# Design review: a minibinder against nucleoside 2-deoxyribosyltransferase

The target was a bacterial nucleoside 2-deoxyribosyltransferase.

Target sequence: MMKQQRVYLSGGMEYADGEGASWRQNLQPWLETELGHSVFNPNVESDIFFASKYPNIDFRKAKVEDIVLYQEIVRQLVEIDCKEIAKHSDYVICYWDDGAQKGAGTKGELTMAKYFGKPVYLVTTFQLHDIPGWVLGCTTQFFKNFDELKSFLSITENES

Starting binder sequence: MSPLSREEQQQANDIAYFRYSLLIAKLASRLVAISKDDSGDAEEEKPALRAGIRAARRTRDLFR

This is the structural model for those sequences.
């Protein structure tokens, strides 16, 4: 194997319960242990970013209280995440729920993935006709739950 | 005409990587769909699908 596969975990954060951390926390160990893939987890990476550059910030309150600072921070996060998808990721896993649908970040990440040729594996309980057409066009394959995704990845991404 | 620029070659590679990713997904979906079928035809098809997935993955990774 020439290079370890790397995956980006896309999904709602701003409008998702718990910043969408639960599904990422549950999935990441499986990807690392069973597939040997490295994982970019935006929840973890944003925590590292804030601890380093903005250790005393209440980021979500800054949107209301200091929009200029908020915007400057979001510019940095957008650049980090887009660079990760375009330059360092081999595929993207997306969890599509109400938080992903309400926010803009997931849509932008999937657009980056499609443009740079990264397959997108999308998990959702939504009917596909309720998902925005743009998102459907960015997606490589759909799954009803994470068990189906894991079965698929065991077939497609395990070394033979 | 001129050979592809570096950017044009990378875009071509990205398109190829995506297309082989789609092929892999199609083959894997077929494999899942027949996974519980133990007829003679299905049992012959499963190894061919696995081999096809491996070959398509190797080709995809050339464009990584």

All structures and outcomes below were computed predictions, and none was measured.

## Round 1: A25M

Applied to the starting binder, the first baseline, A25M was predicted to strongly disfavor binding. A25, on the binder's first helix, had rested against target F152, and the variant could not be placed reliably on the target. The site probably had too little room for methionine.

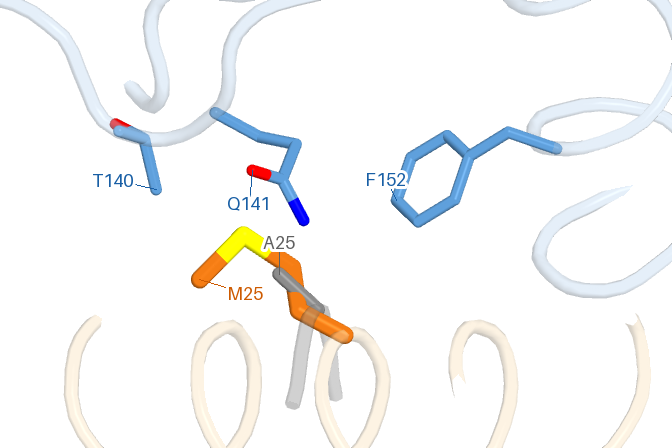
A25M beside target T140, Q141 and F152, with the old side chain gray, the new one orange and target residues blue. Dashes in these pictures mark polar contacts in a single prediction; the discussion ignores those that don't recur across predictions.

## Round 2: I24T+A25Y

I24T+A25Y yielded a binder predicted to grip the target far less firmly than the baseline. Binder I24 and A25 had touched target T156 and F152, respectively, and no dependable complex emerged without them. Crowding by tyrosine would fit round 1, although the shorter, more polar threonine may also have contributed.

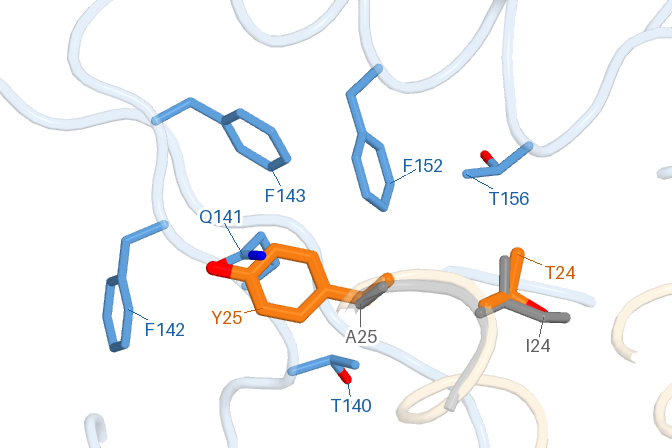
I24T+A25Y laid onto the baseline pose, near target Q141, F143, F152 and T156.

## Round 3: L31V+R64L

With L31V+R64L, binding was expected to fall far below the baseline. Binder L31 had met target I155, while the binder's terminal R64 had formed a salt bridge with target D90 and hydrogen bonds to the backbone of target K3 and Q4. Leucine cannot replace those polar links and valine has less reach, so either could explain the variant's uncertain placement.

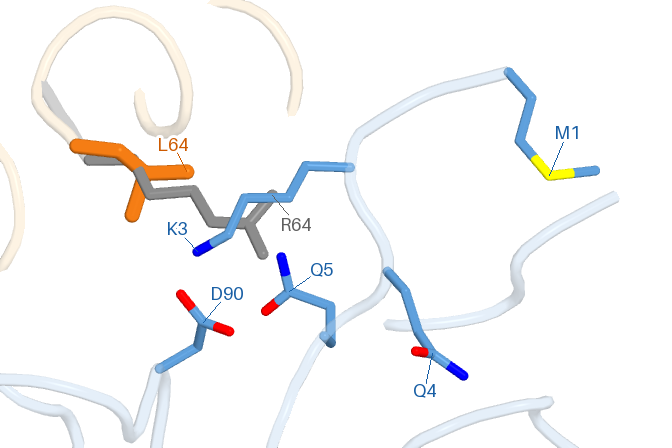
R64L near target K3, Q4 and D90.

## Round 4: R57T+R60H

When the binder carried R57T+R60H, its predicted affinity fell sharply from the baseline. On its second helix, R57 had donated hydrogen bonds to the backbone of target T156 and N158, and R60 had paired with target E157. Both replacements were shorter and largely uncharged. No clear binding mode remained, and their effects could not be separated here.

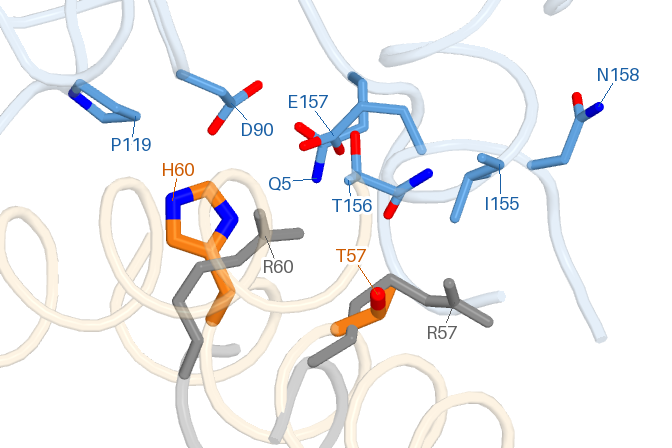
R57T+R60H laid onto the baseline pose, near target T156, E157 and N158.

## Round 5: R60D

On the baseline, R60D heavily disfavored binding in the prediction. It replaced the binder's salt-bridge partner for target E157 with an acid, and the model found no convincing complex. Repulsion between the two carboxylates may have mattered more than the missing bridge.

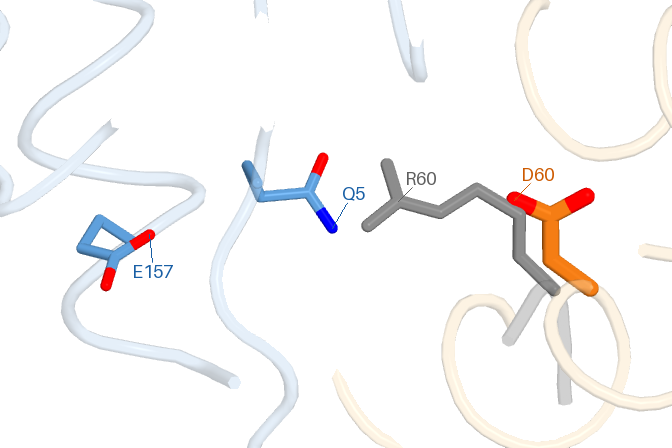
R60D beside target Q5 and E157.

## Round 6: S21K+L22S

S21K+L22S gave a much weaker modelled grip than the baseline. Binder S21 had sat against target P119, and binder L22 against target T140. The variant's position was unresolved, leaving both a crowded, charged lysine and the loss of leucine's nonpolar surface as possible causes.

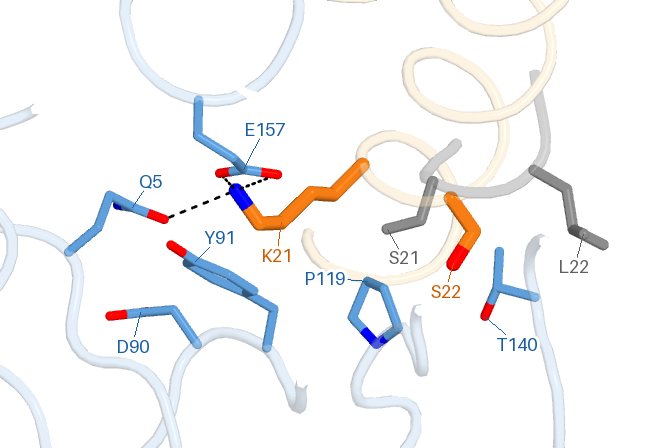
S21K+L22S near target D90, P119 and T140.

## Round 7: D14Y+R60H

With D14Y+R60H, binding was expected to stay about level with the baseline, which was retained. Binder Y14 lay against target F116 as the aspartate had, while H60 lost the bridge to target E157. Elsewhere, binder Q11 gained a hydrogen bond to target Y115 and binder V32 met target S151 and I155, although binder I24 and R64 lost their links to target T156 and Q4.

The bridge thus appeared dispensable, unless D14Y compensated for it. That made R57T the likelier problem in round 4.

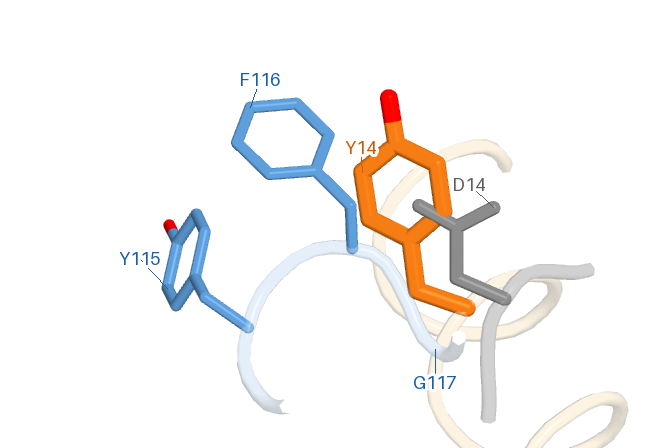
D14Y beside target Y115, F116 and G117.

## Round 8: F18A

With the binder carrying F18A, predicted affinity held roughly steady, and the baseline stayed. Binder position 18 kept its contact with target G117 but no longer reached K114, while binder Y17 gained a hydrogen bond to the backbone of target D90. Either the ring contributed little or the new bond offset its removal.

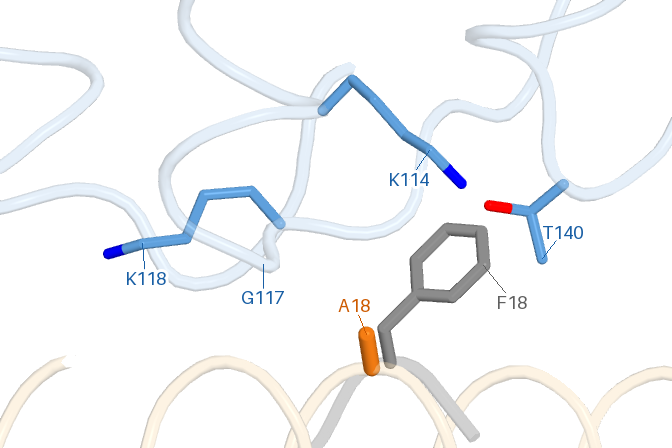
F18A near target K114, G117, K118 and T140.

## Round 9: R54K+R64M

Applied to the baseline, R54K+R64M was computed to disfavor binding severely. No trustworthy arrangement of the two chains was found. Binder R54 had made no lasting target contact, whereas R64 had engaged target K3, Q4 and D90. As in round 3, losing the terminal arginine's charge and hydrogen bonds was a plausible cause, though never tested alone.

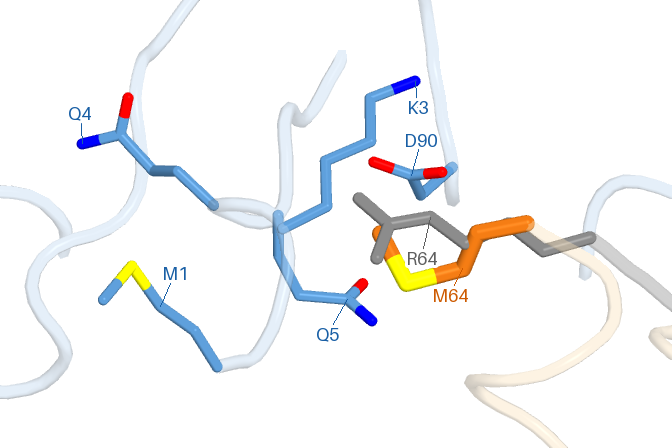
R64M near target K3, Q4 and D90.

## Round 10: R57Y

R57Y produced a binder expected to hold the target far more loosely than the baseline. The arginine had bonded to the backbone of target T156 and N158, and the variant had no well-defined placement. This end of the target helix probably suited a flexible, positive hydrogen-bond donor better than a rigid, neutral ring.

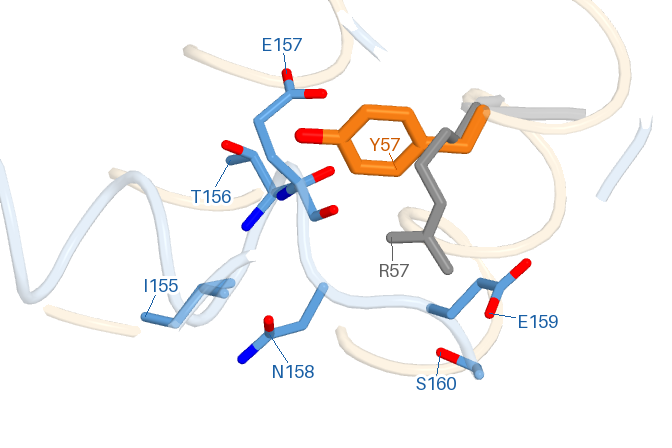
R57Y laid onto the baseline pose, near target T156, E157 and N158.

## Round 11: A25Q

For A25Q, binding was expected to decrease greatly relative to the baseline. Replacing the binder's alanine against target F152 again left no credible complex. Flexible nonpolar, aromatic and polar replacements had now all fared badly, which suggested that size was the constraint.

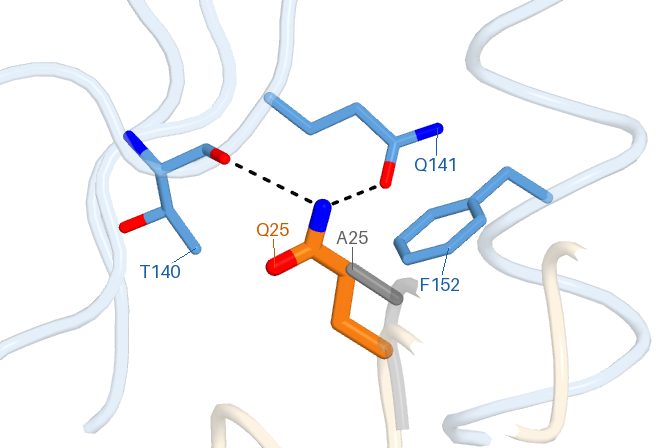
A25Q beside target T140, Q141 and F152.

## Round 12: D14N

Once the binder carried D14N, its predicted affinity rose, and this variant became the baseline. Binder N14 still lay against target F116. Nearby, binder Q11 settled against target Y115 and bonded to its backbone, while binder R64 lost its bond to target Q4.

A neutral amide may have suited this aromatic patch better than a carboxylate. Tyrosine had also removed the charge without a net gain, but it was bulkier and came with R60H.

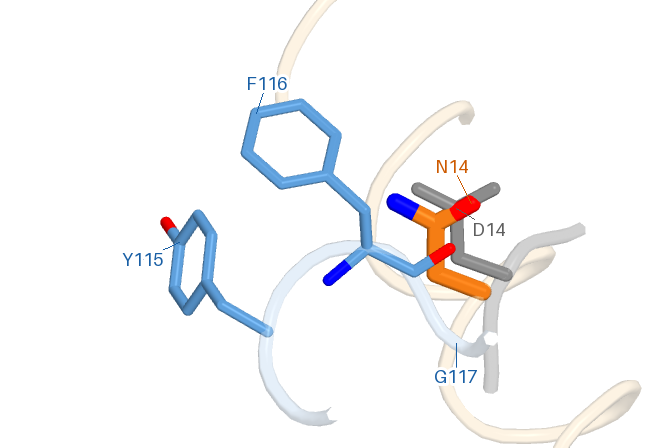
D14N beside target Y115, F116 and G117.

## Round 13: S29M+R57K

Added to the new baseline, S29M+R57K was predicted to favor binding, and both substitutions were carried forward. Binder position 29 exchanged a hydrogen bond to target Q141 for packing across target Q141, F143, E148 and F152, and binder A25 also met Q141. Binder K57 kept the backbone bond to target T156 but gave up the arginine's packing and the salt bridge it had by then formed with target E157.

Methionine's wider nonpolar coverage plausibly helped while lysine preserved a flexible cation, but neither substitution was isolated.

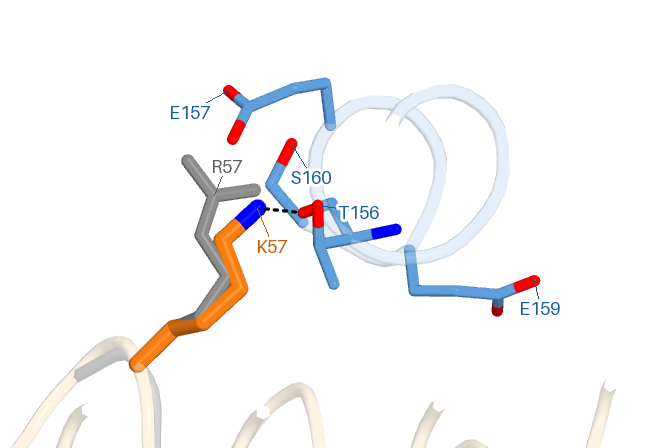
R57K near target T156, E157, E159 and S160.

## Round 14: Y17L+S21W

Y17L+S21W yielded a weaker predicted grip than the baseline and was dropped. Binder W21 stayed on target P119, while position 17 shifted from P119 to target G117. The binder lost Q11's bond to target Y115, I24's contact with target T156 and R64's bridge to target D90, despite new contacts with target K118 and E159.

Such scattered changes suggested that the binder had shifted, perhaps through tryptophan's bulk or the missing tyrosine ring.

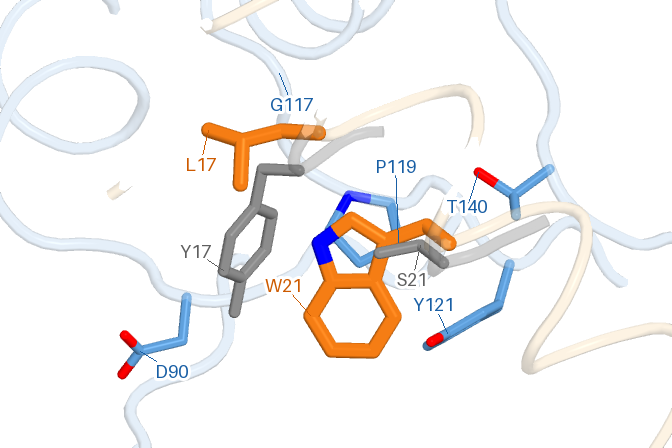
Y17L+S21W near target D90, G117, P119 and Y121.

## Round 15: V32I+D61E

With V32I+D61E, binding was expected to increase over the baseline, and the pair was kept. Binder I32 retained target S151 and I155 and also reached F152, although binder M29 lost touch with target F143. Isoleucine's extra carbon may have filled space along the target helix. Binder position 61 made no persistent contact in either form, but glutamate's greater helix propensity could also have helped.

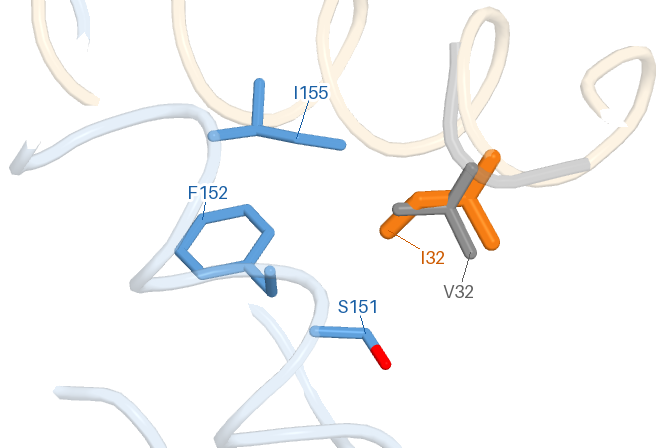
V32I beside target S151, F152 and I155.

## Round 16: A28M

When the binder carried A28M, its modelled affinity fell, so the baseline stood. Binder M28 reached beyond target F152 to I155 and T156, and binder R50 gained a bridge to target E159. However, binder I24, L31 and I32 lost their respective contacts with target T156, I155 and S151. The larger side chain apparently made its contacts at its neighbors' expense.

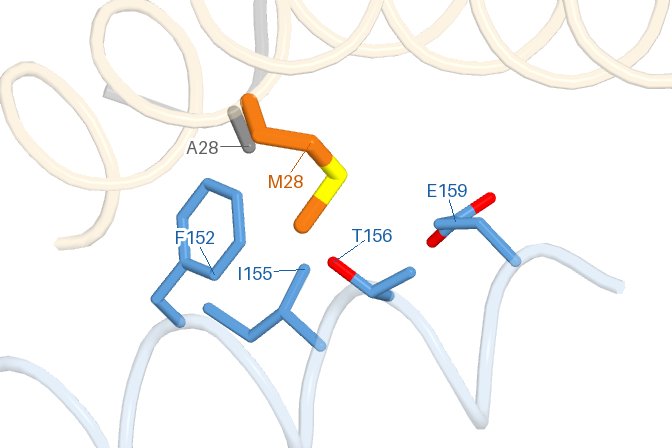
A28M near target F152, I155, T156 and E159.

## Final design

The best design carried D14N+S29M+V32I+R57K+D61E and was predicted to bind far better than the start.

Final binder sequence: MSPLSREEQQQANNIAYFRYSLLIAKLAMRLIAISKDDSGDAEEEKPALRAGIRAAKRTRELFR

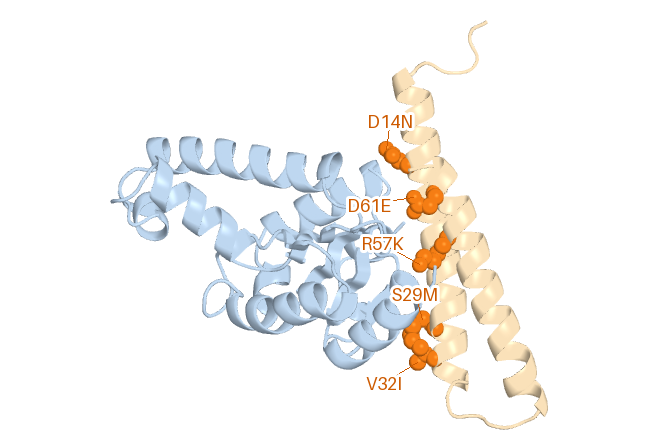
The whole final complex, with the target pale blue, the binder pale orange and side chains that differ from the start as orange spheres.

## What the predictions favored

The predictions favored a first helix fitted closely around target F152. That meant alanine at binder positions 25 and 28, where larger residues fared worse, surrounded by nonpolar I24, M29, L31 and I32 covering target Q141, S151, F152, I155 and T156.

Earlier in that helix, they favored neutral N14 against target F116, with binder Q11 bonding to the backbone of target Y115. Binder Y17, S21 and L22 were best left against target P119 and T140, although they were changed only in pairs. Binder F18 tolerated alanine.

At the binder's other end, they favored lysine or arginine at position 57 for the backbone of target T156 and, on paired evidence, arginine at 64 for target D90. The changes to avoid in the binder were added bulk at 25 or 28, an acid at 60 facing target E157, and loss of the positive side chains at 57 and probably 64.